# Fitting a nanobody to a ubiquinone biosynthesis O-methyltransferase

A phenylalanine sits on a loop of this target, offering a greasy ring in a site rich in charged side chains. The protein is the ubiquinone biosynthesis O-methyltransferase from Spirochaetota, and the binder is a 122-residue nanobody. All structures and binding effects here are computed and would need testing in the lab.

Target sequence: MSEWFEDETFWITYAPLMFDEVRWAEVKTSVDNILKLAPIGPGAPVLDICCGVGRHTSEFARRGFAVTGVDITQAYLDAAKETAAGAPIQPEFIHQDVRHFLRPKSFKLCLNLFASFGYFGNPRDDLLVLKNCARNLSPGGWFILETLGKEVEARDFLVTEEFERGGWQVRTEYEVVDDWEGVRNRWILRDGDKVVDRSFVLRLYSALEMKTALREAGFTQIDIFGGLDGRPYDQNALSLVARAAVK

Starting nanobody: QVQLVESGGGLVQPGGSLRLSCAASGRTFRINTFYYIAWFRQAPGQGLEAVATIITEGDTTYYADSVKGRFTISRDNSKNTLYLQMNSLRAEDTAVYYCAAGRIARPGREYWGQGTLVTVSS

In silico complex, binder last:
């Protein structure tokens, strides 16, 4: 049986919710901030796991980096190839489950950007992804992970939202599960009599839990920030951003 | 919860200026915890138009072509307030102006004010 995150129809249907105009507009700033947090040399190899439609992959490529993007959704990778057309170095796009992507010591920077970490049904799979990211980095390479953050979600928790997006009338419902180990997301899209109703659980990590997982995965120099701009992880955080290195 | 309240609208002659404010309130609200904050407008019989946006990571600003060079978006985090300075106003700037803010956490998670009317007329 396929896992919920392997359902390509789901990802295509929900793309308007995932990749809105604001998220596209911020990419240049995000890449600037990432390079401040994790300086790498010109043309260095960059891995973007769960790259989606290739927003960040394409911006790194436009700047001359050698980028590899990995995603389980082929339709997203097809869009990413179109977005990256014309870049000075064409990114490599790999259709693969990130739990199984392994190119040891091949990258100076590995990215797991918002919000692709925590989709698996158990923490052992999350740890496997982190271990593979550590193994994929050359010595002195950097890992940047951006996720929701348990503390941030608790501050900003909402039970439901209703809005219009991409021609759909959208209702989202949120429920804490397993003593804050996750948040169930239920996304209901309506267009007249057409209804798409899908649910998934996003696992939540506190700063302590994230540091613990990164140490177990073999990372060193672990720092937690409240955003890609390097702000403190405190009551003013936007998200949980982890930066870590390998030796 | 987060509440956004716009002020500063009114009647102004072409070529004039207005400064809109959007005050954000709530016991734990801080405008720097939003991923973006923005001004939108809606003219009579027309759709909603994004006018100016701040992406709070890095304080990056974006403007609609129709207002570029005339409008300036800014914020004061200590006052939890967003501003829109509107100069060289034209009749086509007549609209209800809304402030809005969104968090990174979820699709479509946006907070909207109730709007303030700006009328540009002789």
């Amino acid at each position: 049986m396929s896992e919920w995150f392997e359902d390509e129809t789901f990802w295509i249907t929900y793309a308007p919710l995932m990749f809105d105009e604001v998220r596209w507009a911020e990419v240049k700033t995000s890449v600037d901030n990432i390079l401040k947090l994790a300086p790498i040399g010109p043309g260095a190899p960059v891995l973007d796991i769960c790259c989606g439609v290739g927003r960040h992959t394409s911006e790194f490529a436009r700047r001359g980096f050698a980028v590899t993007g990995v995603d389980i959704t082929q339709a997203y990778l097809d869009a990413a190839k179109e977005t990256a057309a014309g870049a000075p170095i064409q990114p490599e796009f790999i259709h693969q489950d990130v739990r199984h992507f392994l190119r040891p010591k091949s990258f100076k920077l590995c990215l797991n950007l918002f919000a692709s970490f925590g989709y698996f049904g158990n923490p052992r799979d999350d740890l496997l992804v982190l271990k593979n990211c550590a193994r994929n980095l050359s010595p002195g390479g950097w890992f940047i992970l951006e996720t929701l953050g348990k503390e941030v979600e608790a501050r900003d928790f909402l039970v439901t939202e209703e809005f219009e997006r991409g021609g759909w009338q959208v209702r989202t419902e949120y429920e804490v599960v397993d003593d804050w180990e996750g948040v169930r997301n239920r996304w209901i899209l309506r267009d007249g009599d057409k209804v798409v109703d899908r649910s998934f659980v996003l696992r939540l990590y506190s700063a302590l839990e994230m540091k613990t997982a990164l140490r177990e995965a073999g990372f060193t120099q672990i720092d937690i920030f409240g955003g890609l701009d390097g702000r403190p992880y405190d009551q003013n955080a936007l998200s949980l951003v982890a930066r870590a290195a390998v030796k | 919860q987060v509440q956004l309240v716009e002020s500063g609208g009114g009647l102004v002659q072409p070529g004039g200026s207005l400064r809109l404010s959007c005050a954000a309130s709530g016991r734990t609200f801080r405008i720097n915890t939003f991923y973006y904050i923005a001004w939108f407008r809606q003219a009579p019989g027309q759709g909603l138009e994004a006018v100016a946006t701040i992406i709070t990571e890095g304080d990056t600003t974006y403007y609609a072509d129709s207002v570029k060079g005339r409008f300036t978006i800014s914020r004061d985090n200590s006052k939890n307030t967003l501003y829109l300075q509107m100069n060289s106003l034209r009749a086509e700037d007549t609209a209800v102006y809304y402030c809005a803010a969104g968090r990174i956490a979820r699709p479509g998670r946006e907070y909207w004010g109730q709007g303030t009317l700006v009328t540009v007329s002789s």

Numbering is sequential along each chain, with no antibody scheme. Each mutant is built on the best design so far, the current lead, and compared with it.

## 1. T33V + A105D

T33V + A105D scores below the starting design. In CDR1, Val33 rests against target Arg155 and Asn236, as threonine did. In CDR3, Asp105 presses on target Phe114, where alanine only grazed Phe114, Leu148 and Glu153. A carboxylate may be unwelcome among these greasy and acidic neighbors, though either change could be responsible.

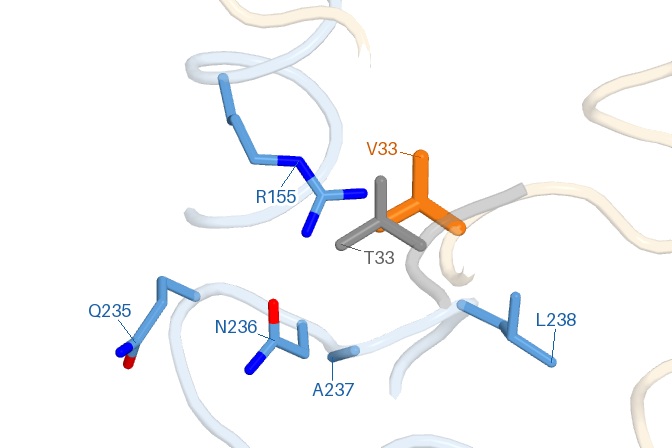
T33V beside target Arg155 and Asn236, with the old side chain gray, the new one orange and target residues blue. Here and below, any dashes link polar atoms that lie close in one sampled model; some don't hold up in repeat predictions, and the text doesn't count them.

## 2. I104R

I104R is predicted to boost binding and becomes the current lead. The CDR3 isoleucine lay against target Phe114, with a backbone hydrogen bond to target Arg23. Arginine instead forms salt bridges with target Glu26 and Glu146. Its long, positive side chain appears well matched to these two acids, one on a helix and one on a strand.

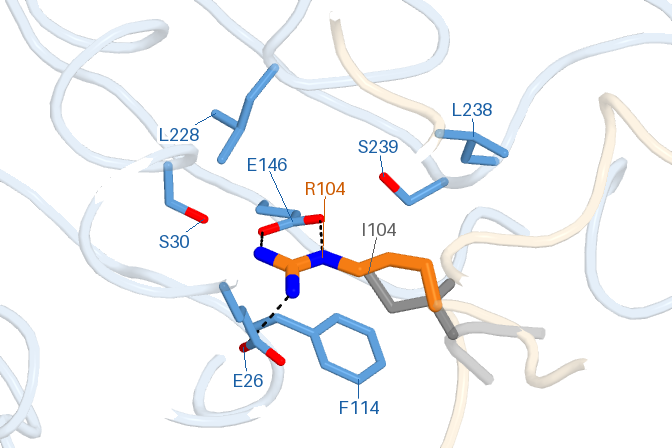
I104R with target Glu26, Phe114 and Glu146.

## 3. R104P

R104P is computed to be unfavorable. Proline gives up both salt bridges and only brushes target Arg23. Binder Tyr35 gains a hydrogen bond to target Glu146, and binder Arg109 a salt bridge to target Glu161, but these apparently cannot cover the loss. Arg104 stays.

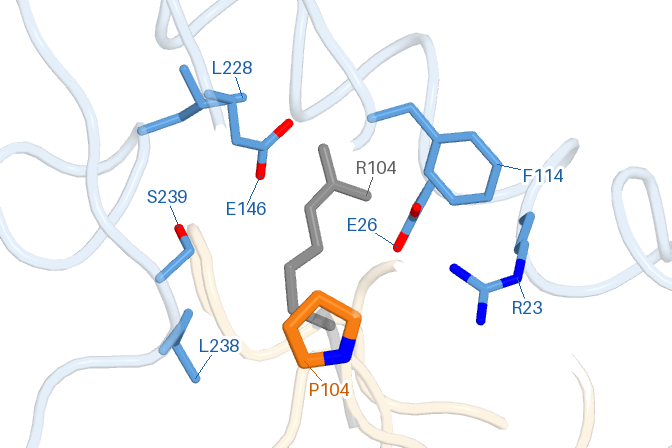
R104P with target Arg23, Glu26 and Glu146.

## 4. Y62F + R106S + R109A

Y62F + R106S + R109A scores about level with the current lead and is not kept. In CDR2, Phe62 still touches target Ala25 but loses tyrosine's hydrogen bonds. Shortening the two CDR3 arginines removes their salt bridges to target Glu153. The nanobody also shifts, and its Arg103 trades a salt bridge with target Asp156 for a hydrogen bond to that residue's backbone. The contacts do not explain why these losses cost so little.

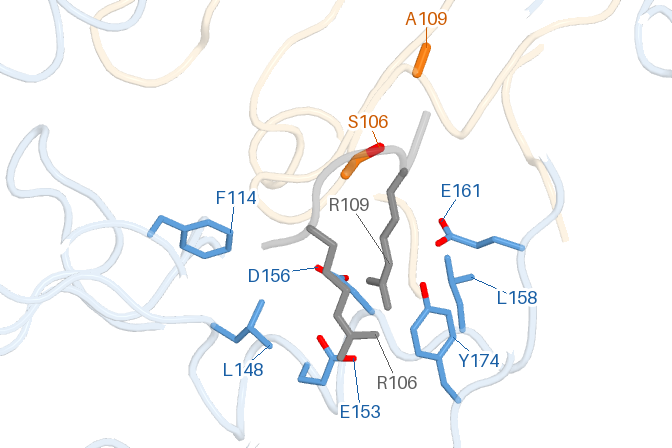
R106S and R109A with target Glu153, Asp156 and Tyr174.

## 5. T60S + R103H

Predicted binding diminishes with T60S + R103H. In CDR2, Ser60 gains a hydrogen bond to target Thr29. In CDR3, His103 still touches target Asp156 but lacks arginine's salt bridge. Histidine is shorter and mostly neutral, which may outweigh the gain, although neither change is tested alone.

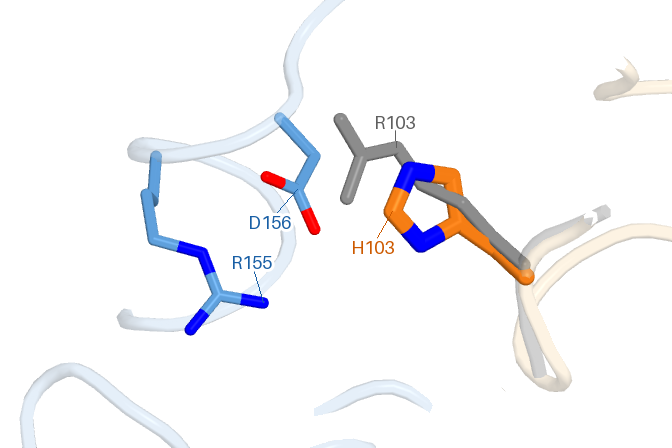
R103H beside target Arg155 and Asp156.

## 6. T33D

T33D scores far below the current lead. Binder Thr33 nestles against target Arg155 and Asn236, whereas the aspartate mutant cannot be placed reliably on the target. An acid near an arginine might look attractive, but stripping water from a carboxylate is costly. With no dependable structure, that explanation remains a guess.

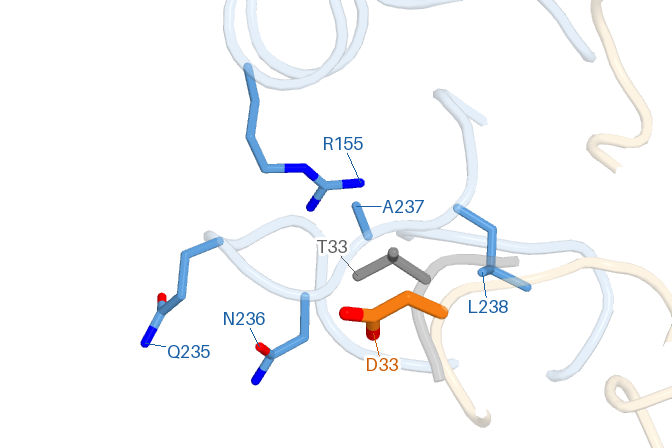
T33D with target Arg155, Asn236 and Leu238.

## 7. F34R + R103N + E110K

F34R + R103N + E110K is computed to be unfavorable. In CDR1, Phe34 hardly reached the target, while Arg34 pairs with target Glu153 and hydrogen bonds to the backbones of Leu148 and Leu238. However, binder Asn103 lets go of target Asp156, and binder Lys110 turns a salt bridge with target Arg165 into a meeting of like charges.

The nanobody shifts as well, and its Arg104 loses the bridge to target Glu146. The broken charge pairs plausibly outweigh the new one.

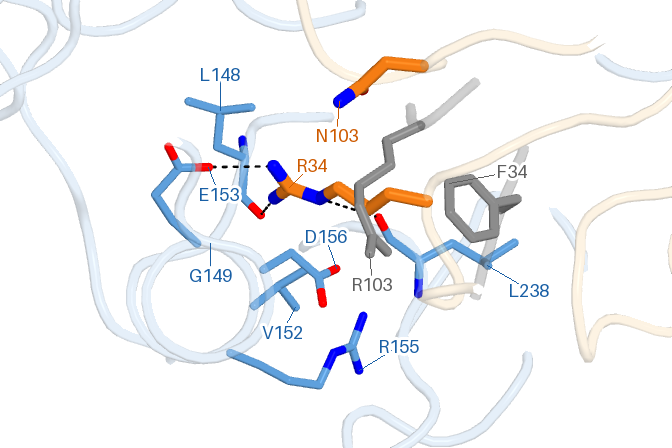
F34R and R103N with target Leu148, Glu153, Asp156 and Leu238.

## 8. Y36L + R103N

The mutant Y36L + R103N scores below the current lead. In CDR1, Tyr36 leaned on target Val22, but the smaller leucine finds no lasting partner. Binder Asn103 merely skims target Asp156, without a salt bridge. Both changes remove contacts, so the blame cannot be assigned to one.

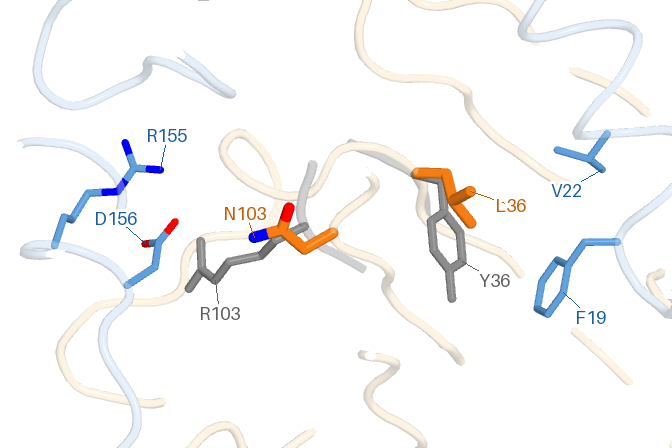
Y36L and R103N with target Phe19, Val22 and Asp156.

## 9. Y35H + A105L

Y35H + A105L is computed to be favorable, and both changes join the current lead. Binder Leu105 fills space that alanine left open, fitting against target Phe114, Ala115, Glu146, Thr147 and Leu148. In CDR1, His35 touches target Leu238, where tyrosine touched Glu26. Filling a partly hydrophobic pocket with leucine is an appealing explanation, but histidine may contribute too.

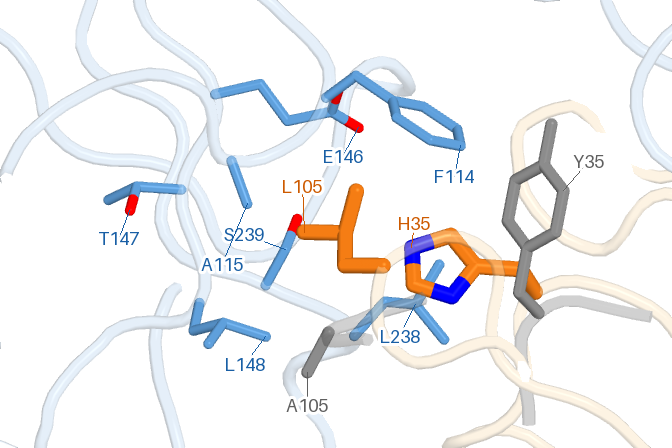
Y35H and A105L with target Phe114, Ala115, Leu148 and Leu238.

## 10. N32Y + R104F

N32Y + R104F is predicted to diminish binding. In CDR1, Tyr32 keeps a backbone hydrogen bond to target Arg231 and adds contact with Asn236. Binder Phe104 lies against target Val22, Arg23 and Glu26 but cannot form salt bridges. As with isoleucine and proline, a nonpolar side chain seems a poor substitute for charge here.

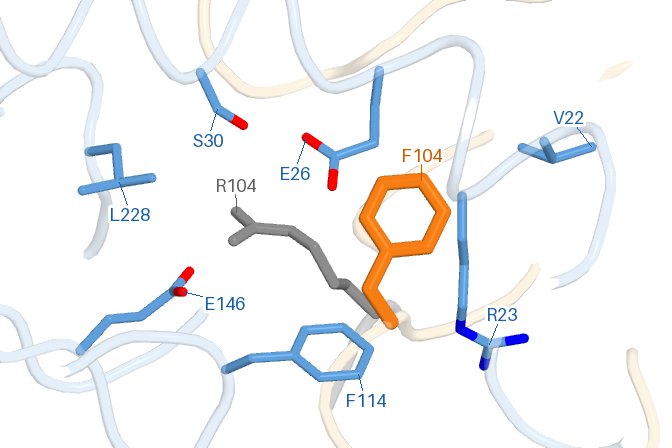
R104F with target Val22, Arg23, Glu26 and Glu146.

## 11. F34M

F34M leaves predicted binding essentially unchanged, so the current lead stands. Phenylalanine and methionine both just graze target Leu238, which suggests that neither contributes much to the interface.

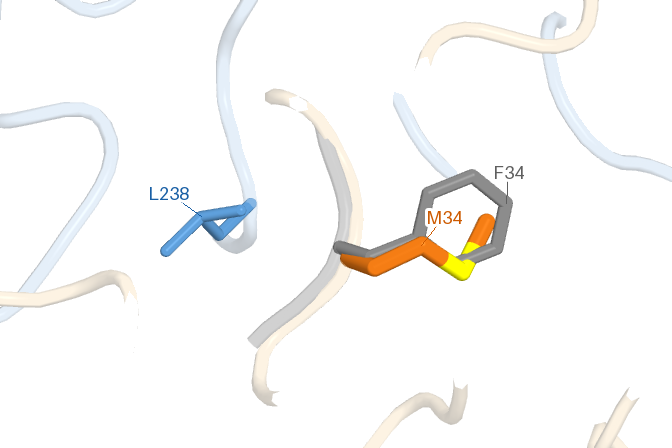
F34M beside target Leu238.

## 12. N32Q + F34M + I55F

N32Q + F34M + I55F scores above the current lead and replaces it. In CDR2, Ile55 touched target Glu26, while the broader Phe55 covers Val22, Ala25 and Glu26 along the helix. Binder Gln32 hydrogen bonds to target Asn236, replacing the backbone bond to Arg231. Elsewhere, binder Arg30 gains a hydrogen bond to the backbone of target Gln235, and binder Tyr36 reaches target Leu17.

Since F34M alone was neutral, the gain probably comes from Gln32, Phe55 or both.

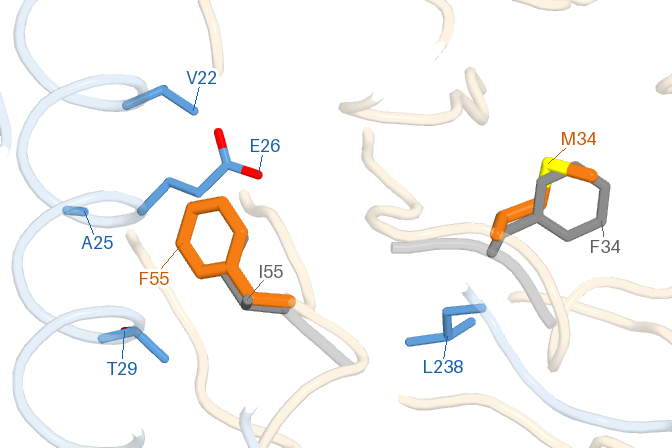
I55F and F34M with target Val22, Ala25, Glu26 and Leu238.

## 13. R30K + R103S + R104G

Together, R30K + R103S + R104G are computed to be unfavorable. In CDR1, Lys30 keeps the charge but loses arginine's hydrogen bonds to target Gln235 and Asn236. Binder Ser103 and Gly104 surrender the salt bridges to target Asp156, Glu26 and Glu146. Small, neutral residues leave these acids without their arginine partners, a likely part of the cost.

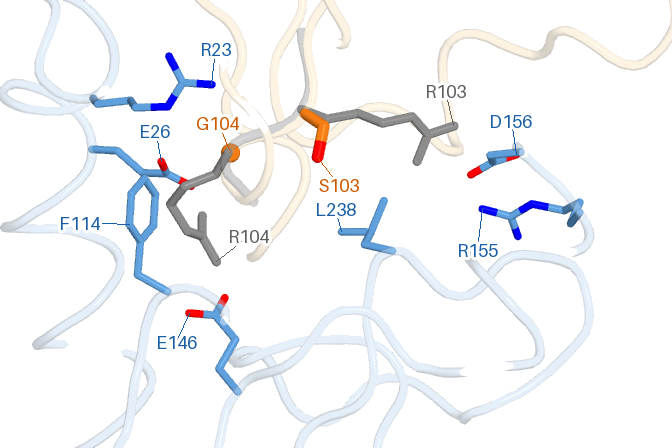
R103S and R104G with target Glu26, Glu146 and Asp156.

## 14. H35Y + F55L + R103K

H35Y + F55L + R103K scores below the current lead. Binder Tyr35 returns from target Leu238 to Glu26, and binder Leu55 touches target Glu26 and Thr29 but leaves Val22 and Ala25. Binder Tyr36 also loses target Leu17 and Met18. Because Lys103 preserves the salt bridge to target Asp156, poorer packing is a plausible cause, though the changes are not separated.

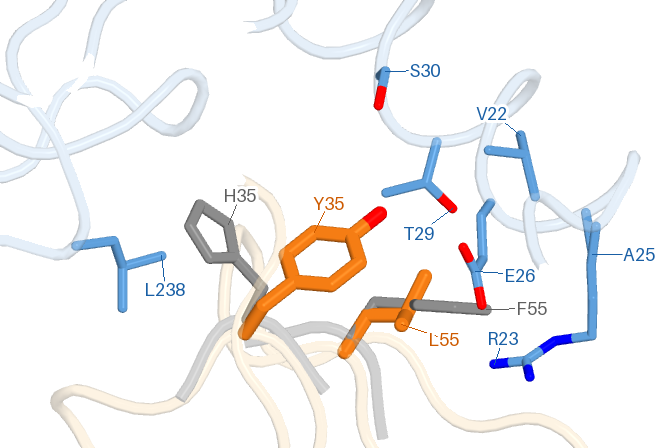
H35Y and F55L with target Val22, Ala25, Glu26, Thr29 and Leu238.

## What this target wants

The best design is mutant 12, which scores far above the start and has a confidently predicted interface. It carries N32Q + F34M + Y35H + I55F + I104R + A105L.

Final nanobody: QVQLVESGGGLVQPGGSLRLSCAASGRTFRIQTMHYIAWFRQAPGQGLEAVATIFTEGDTTYYADSVKGRFTISRDNSKNTLYLQMNSLRAEDTAVYYCAAGRRLRPGREYWGQGTLVTVSS

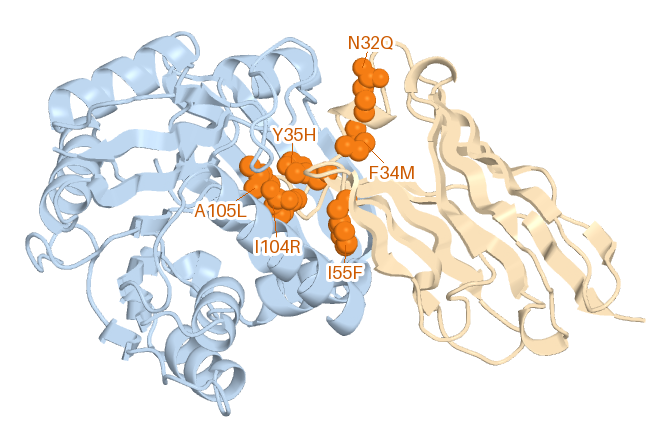
The final complex, with the target pale blue, the binder pale orange and side chains that differ from the start as orange spheres.

The predictions favor a CDR3 that combines positive charge with hydrophobic bulk. The clearest preference is arginine at binder position 104, bridging target Glu26 and Glu146. With support only from combined changes, they also favor binder Leu105 against target Phe114 and Leu148, and binder Arg103 beside target Asp156.

In the other loops, the favored combination sets an aromatic Phe55 on the target helix, His35 against target Leu238, and Gln32 near target Asn236. Binder position 34 accepts phenylalanine or methionine, and positions 62, 106 and 109 tolerate the joint change tried there.

The predictions argue against nonpolar or tiny side chains at binder position 104, against mutants that replace Arg103, and most strongly against aspartate in place of Thr33.